Scientist: The target is the transcriptional regulator MraZ from Verrucomicrobiota, or possibly one domain of it.

Target sequence: MSFALPQFNGFQEHKMDPKYRVAIPASWRPEEGQQLILQESRRYDVPCVRVLTLAAFAEMERVIRSSEKHSSGEIREALEFLHASILPVSVNNQGKLLIPKEWSQRAHLEAESTVMMVGRGEYFDIYNRADYARVFENQKARVAQNFGDLGIF

Starting minibinder: SEFLTEDDLEDEEEQVEDTIRDLEKKLRRLERDAERGRSDEEKERIRRIVRRFLPMLYRQLERIRRERRALQ

Colleague: All structures and binding effects here are model predictions, and experiments might show something different.

Scientist: What does D11Y/R45E do to the starting binder?

Colleague: It is predicted to bind worse. The binder's Asp11 forms salt bridges with the target's Lys19 and Arg21, whereas tyrosine only rests against Lys19. Glu45 trades a contact with the target's Arg62 for a salt bridge to Arg65, which may not repay that loss. The starting design remains our template, the best so far.

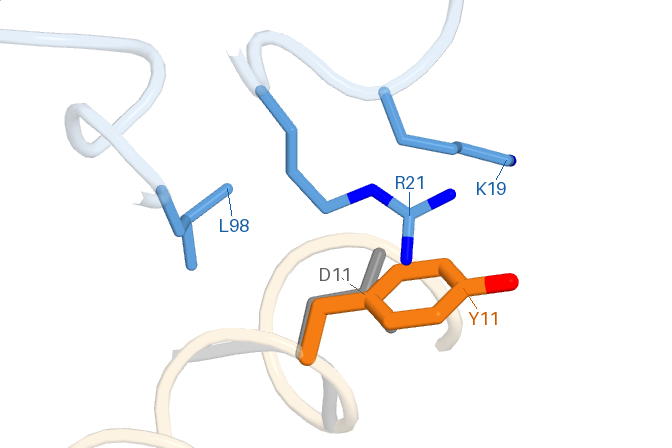
D11Y beside the target's Lys19, Arg21 and Leu98, with the old side chain gray, the new one orange and target residues blue. These views use one predicted model apiece and draw its polar contacts as dashes; only those that persist from model to model count as bonds in the text.

Scientist: How does L23S/I49W fare?

Colleague: This candidate is predicted to bind far worse. Ile49 lies against the target's Phe57 and Ala58, but tryptophan reaches toward Ile37 and Leu54, and the binder's Phe53 loses touch with Leu54. Ser23 hydrogen-bonds to the target's Gln35, where leucine makes a packing contact. The bulky indole may be crowding its neighbors.

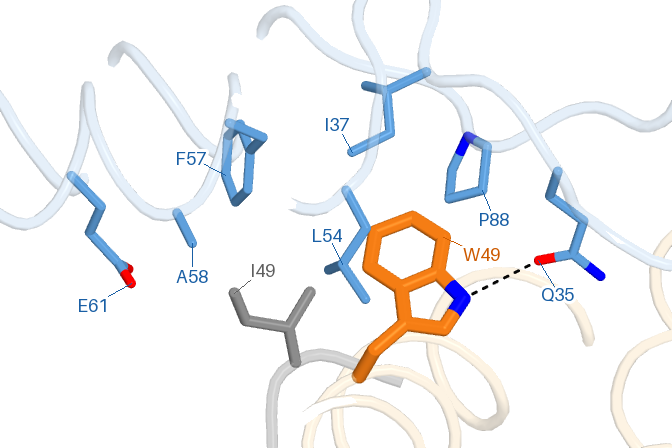
I49W among the target's Ile37, Leu54, Phe57 and Ala58.

Scientist: And Q15N/R38Y?

Colleague: Binding is predicted to be worse. Gln15 fits against the target's Val89 and Leu98 and hydrogen-bonds to the Leu98 backbone. Asparagine, one carbon shorter, keeps only the packing with Leu98, so reach probably matters. In the binder's loop, Tyr38 makes fuller contact with the target's Ala55 than arginine does, apparently without compensating.

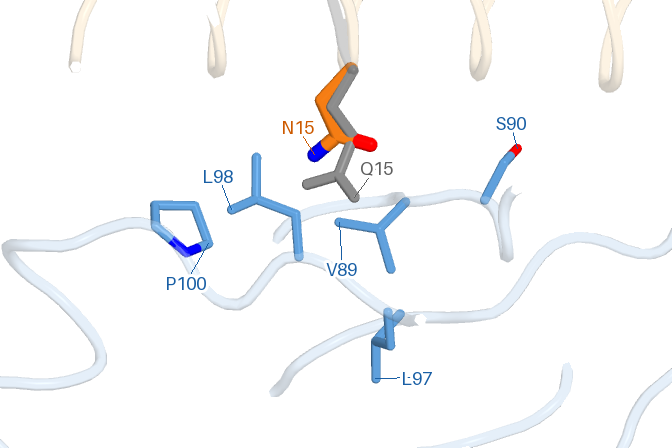
Q15N near the target's Val89 and Leu98.

Scientist: What happens with E12Y/F53W?

Colleague: It is predicted to bind worse, and in a different pose. Phe53 nestles among the target's Ile37, Leu54, Phe57, Ile86 and Pro88, while tryptophan ends up by Glu31, Gly33, Gln34 and Gln35, retaining only Leu54. Tyr12 moves from the target's Pro100 and Lys101 to Leu87, Val89 and Leu98. Either large ring could be displacing the binder.

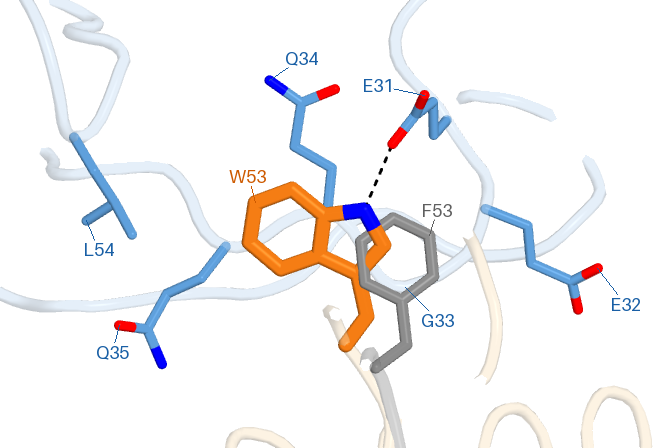
F53W by the target's Glu31, Gln35 and Leu54, with the old binder laid onto the new pose.

Scientist: What about E2I/Q60R?

Colleague: That pair is predicted to bind better and becomes the template. Arg60 lies against the target's Leu87, which glutamine only grazes, and arginine's long hydrocarbon stem suits such a neighbor. Ile2 gives up a hydrogen bond to the target's Gln105 and just brushes Glu102. Removing an acid near that glutamate could also help, but neither swap can be credited alone.

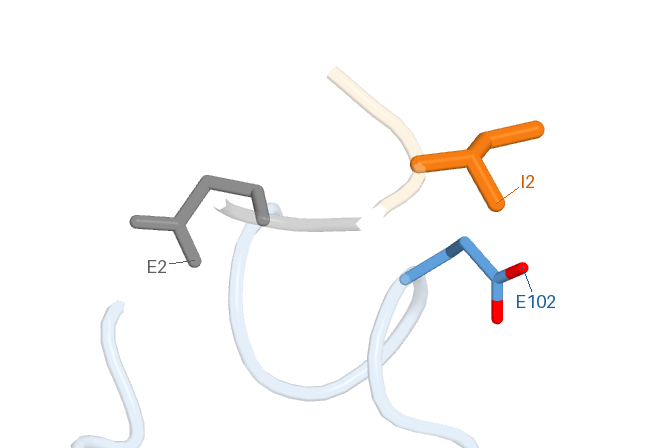
E2I near the target's Glu102, with the old binder laid onto the new pose.

Scientist: On that template, what does E12H/R60H give?

Colleague: A candidate predicted to bind worse. His12 touches the target's Leu98 just as glutamate does, but His60 scarcely reaches Leu87. The shorter side chain at binder position 60 is a plausible cause, though the lost charge at 12 may contribute.

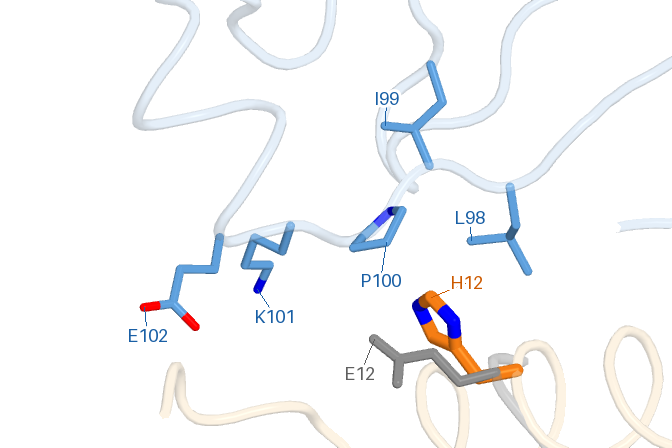
E12H beside the target's Leu98, Pro100 and Lys101.

Scientist: How about L23V/V50H?

Colleague: The prediction is far worse binding. Val23 keeps leucine's contact with the target's Gln35. His50 hydrogen-bonds to that same glutamine, replacing a valine that skims the target's Leu54. Meanwhile the binder's Asp22 comes away from Gln35, and its Lys26 from Leu54. A larger, polar ring at 50 may be upsetting the local fit.

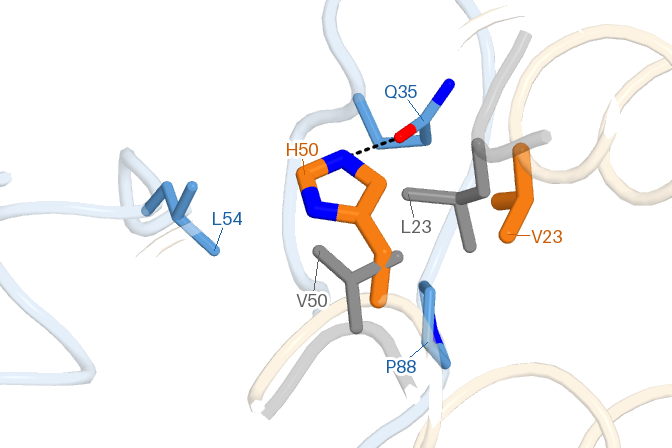
L23V/V50H around the target's Gln35, Leu54 and Pro88.

Scientist: Does F3Y/L23F change anything?

Colleague: It is predicted to bind about the same, so the template stands. Phe23 adds the target's Leu54 and Pro88 to the Gln35 contact, and the binder's Tyr3 makes a backbone hydrogen bond to the target's Lys101. However, the binder's Thr19 loses Pro88, so the gains may be offset.

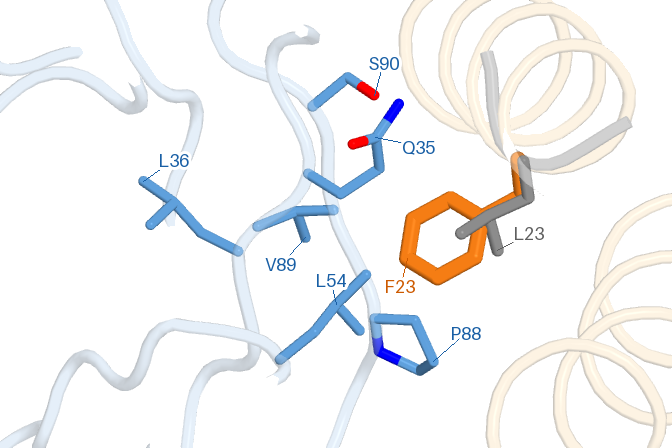
L23F next to the target's Gln35, Leu54 and Pro88.

Scientist: What comes of D18T/T19Y?

Colleague: It is predicted to bind far worse. Binder position 18 hardly meets the target's Ser90 in either form. Thr19 sits against the target's Pro88 and Val89 and hydrogen-bonds to the Ser90 backbone. Tyrosine touches more residues but bonds to the Leu36 backbone instead, and the binder's Glu12 leaves the target's Leu98. I suspect the ring is too large for a close approach.

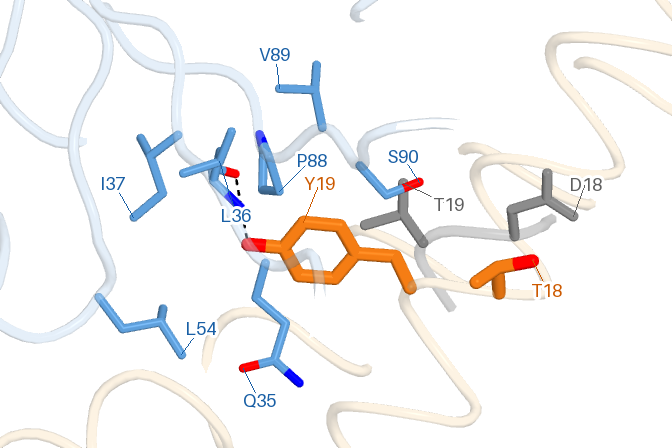
D18T/T19Y near the target's Leu36, Pro88, Val89 and Ser90.

Scientist: And F53R/M56F?

Colleague: Far worse binding is predicted, and the candidate has no reliable pose, so its contacts can't be read. In the template, Phe53 fills a hydrophobic patch and Met56 rests on the target's Pro88. Burying arginine's charge there would probably be costly, though the rigid ring at 56 could also interfere.

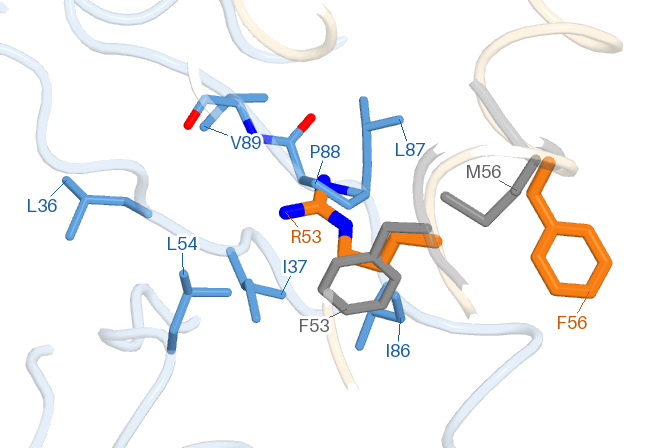
F53R/M56F laid onto the earlier design's pose, by the target's Ile37, Leu54, Ile86 and Pro88.

Scientist: What is the outcome for D8E/K26I?

Colleague: This one is predicted to bind better, and we carry both swaps forward. Glu8 keeps aspartate's salt bridge to the target's Lys101 and, being longer, also packs against it. At binder position 26, lysine's contact with the target's Leu54 gives way to isoleucine's with Met1. The binder's Arg29 also meets Met1, while its Leu30 and Ile46 meet the target's Phe3. These additions may outweigh the links lost from the binder's Asp22 and Arg52 to the target's Gln35 and Glu61.

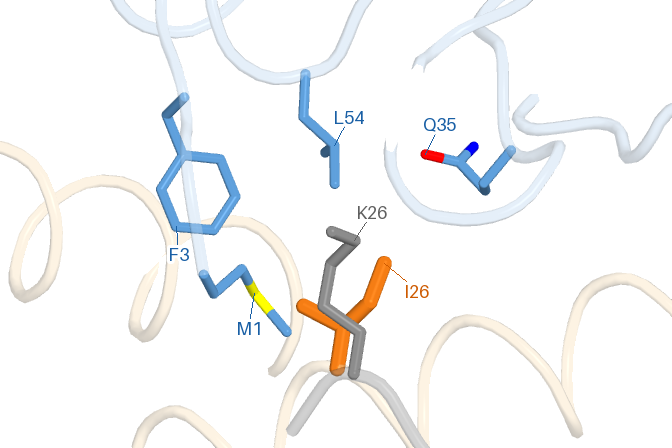
K26I with the target's Met1, Phe3 and Leu54.

Scientist: From there, what does D22N/I46E do?

Colleague: Predicted binding is essentially unchanged. Asn22 trades a hydrogen bond with the target's Ser90 for bonds to Gln35 and the Gln34 backbone, while the binder's Thr19 picks up bonds to Ser90. Glu46 lies against the target's Leu54 instead of Phe3, and other contacts with the target's N-terminus disappear. Those contacts therefore seem replaceable.

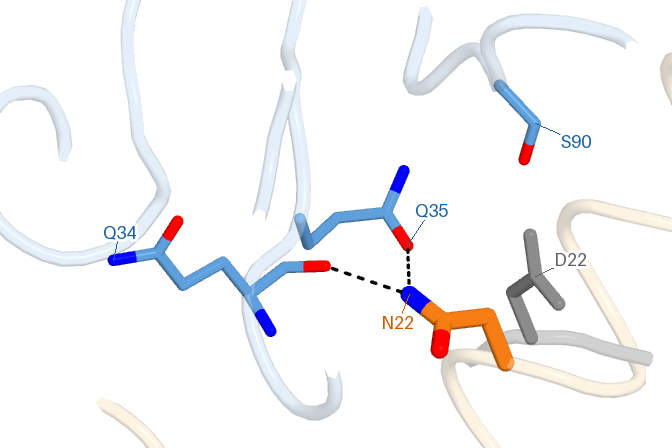
D22N beside the target's Gln34, Gln35 and Ser90.

Scientist: What about E12M/Q15W?

Colleague: That candidate is predicted to bind far worse. Glu12 lies against the target's Leu98 and Pro100 and hydrogen-bonds to the Lys101 backbone, whereas methionine only grazes Leu98. Trp15 still touches the target's Val89 and Leu98 but lacks glutamine's bond to the Leu98 backbone. Exposed backbone needs polar partners, and losing both likely accounts for the drop.

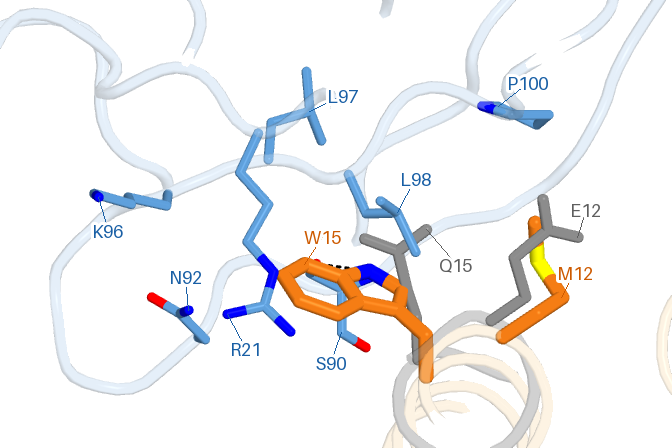
E12M/Q15W along the target's Leu97, Leu98 and Pro100.

Scientist: How does L23F/E42D compare?

Colleague: It is predicted to bind about as well as the template. Phe23 again extends from the target's Gln35 to Leu54 and Pro88, while the shorter Asp42 loses glutamate's contact with the target's Phe3. Other contacts come and go. With either partner swap, the extra aromatic surface at 23 brings no net gain.

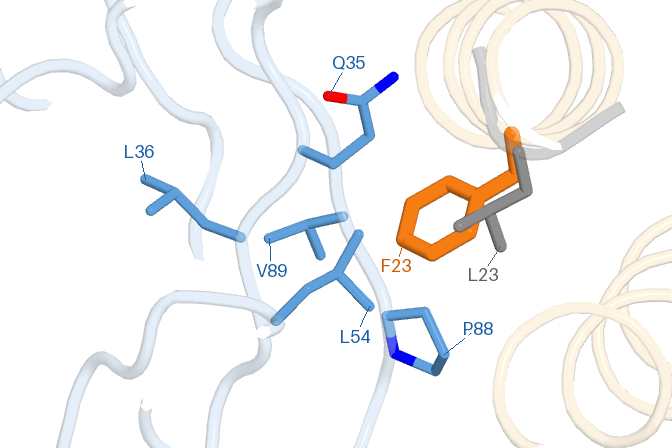
L23F against the target's Gln35, Leu54 and Pro88.

Scientist: And I49W/F53T?

Colleague: Binding is predicted to be far worse. Of phenylalanine's partners on the target, Thr53 retains only Pro88. Trp49 reaches into the vacated patch, touching Ile37, Leu54, Phe57 and Pro88, but leaves Ala58 and Glu61. A ring supplied from the neighboring helical turn seems a poor substitute.

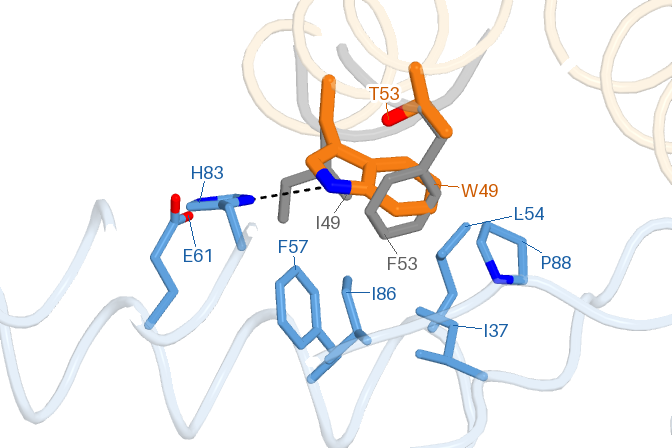
I49W/F53T among the target's Ile37, Leu54, Phe57 and Pro88.

Scientist: What does L23N/E42R do?

Colleague: It makes no real difference to predicted binding. Asn23 hydrogen-bonds to the target's Gln35 in place of leucine's packing. Arg42 keeps the contact with the target's Phe3 and adds a bond to its backbone. Both positions appear tolerant, which suggests that the earlier losses with L23S and L23V owe more to their partner swaps.

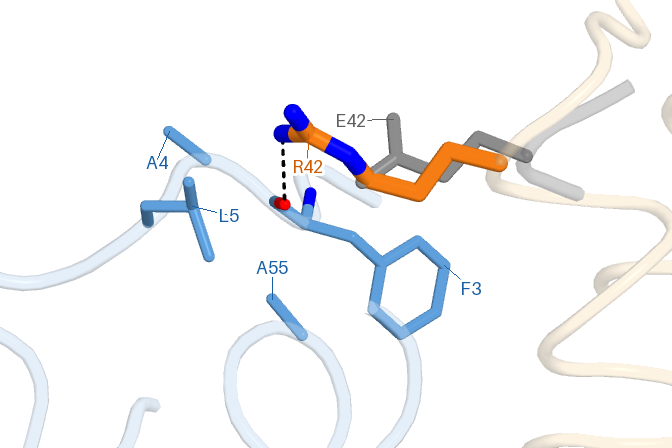
E42R near the target's Phe3, Ala4 and Leu5.

Scientist: What happens with E12Q/R69A?

Colleague: Predicted binding stays level. Gln12 keeps the target's Pro100, loses Leu98, and hydrogen-bonds to Glu102 instead of the Lys101 backbone. The binder's Arg60 also gains a salt bridge to Glu102. Position 69 has no lasting target contact either way. A polar side chain of glutamate's length may suffice at 12, even uncharged.

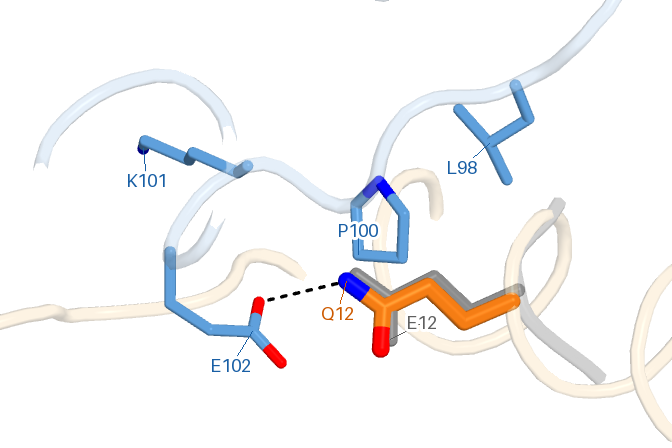
E12Q by the target's Pro100, Lys101 and Glu102.

Scientist: How does I49R/F53V fare?

Colleague: It is predicted to bind far worse. Arg49 forms a salt bridge with the target's Glu61 and touches Leu54 and Phe57, but Val53 reaches only Pro88. Valine is hydrophobic yet probably too small to fill the space phenylalanine leaves, and the new charge pair does not rescue the candidate.

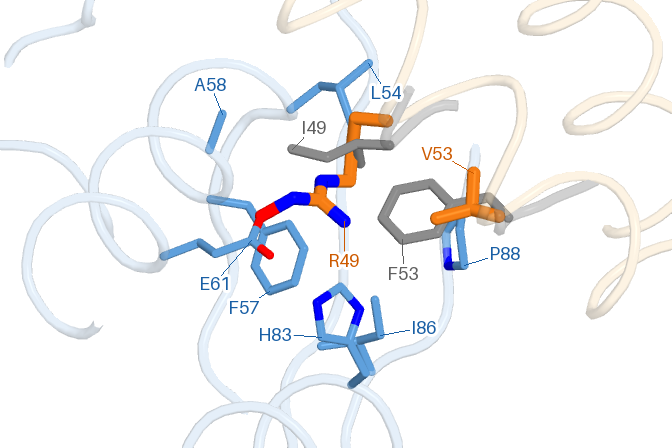
I49R/F53V near the target's Leu54, Phe57, Glu61 and Pro88.

Scientist: And D7T/I49F?

Colleague: The pair is predicted to bind worse. Thr7 just brushes the target's Lys19, where aspartate has no stable contact. Phe49 keeps isoleucine's partners on the target, Phe57, Ala58 and Glu61, and adds His83, while the binder's Arg45 parts from the target's Arg62. The contacts don't clearly explain this loss.

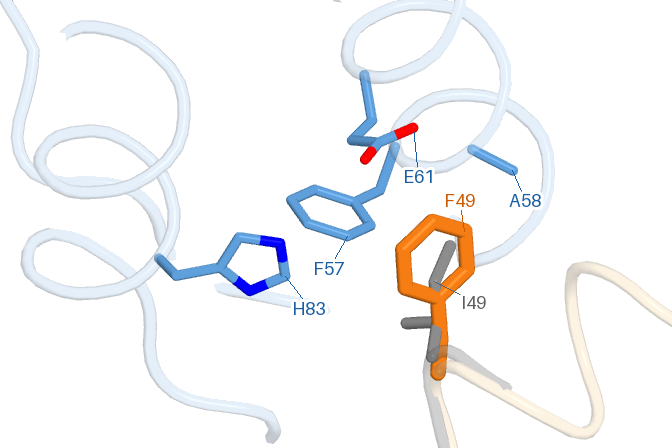
I49F against the target's Phe57, Ala58, Glu61 and His83.

Scientist: Which design comes out best overall?

Colleague: The template carrying E2I/D8E/K26I/Q60R. It is predicted to bind far better than the starting design, and its interface is modelled with confidence.

Final sequence: SIFLTEDELEDEEEQVEDTIRDLEKILRRLERDAERGRSDEEKERIRRIVRRFLPMLYRRLERIRRERRALQ

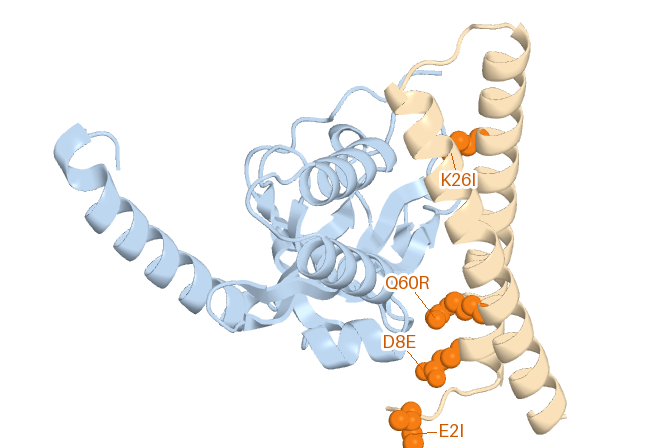
The whole final complex, with the target pale blue, the binder pale orange and side chains that differ from the start as orange spheres.

Scientist: So what does this target want from a binder?

Colleague: The predictions favor a hydrophobic center with well-matched polar contacts beside it, although paired swaps make each assignment an inference. On the binder's second helix, Phe53 covers the target's Ile37, Leu54, Phe57, Ile86 and Pro88, supported by Ile49, Met56 and a small, nonpolar Val50. Every candidate replacing Phe53 or Ile49 is predicted to bind worse.

On the first helix, they favor a compact Thr19 and a full-length Gln15, both able to hydrogen-bond to target backbone, with glutamate or glutamine at 12. Acids at 8 and 11 suit the target's Lys101, Lys19 and Arg21. The predicted gains come with Ile2 plus Arg60, which reaches the target's Leu87, and with Glu8 plus Ile26, which reaches its Met1. Binder positions 22, 23, 42 and 46 allow some variety.

The predictions argue against shrinking, enlarging or charging binder position 53, putting bulky rings at 19, 49 or 50, and giving up the polar contacts at 11, 12 and 15. A side chain that touches more of the target does not necessarily fit it better.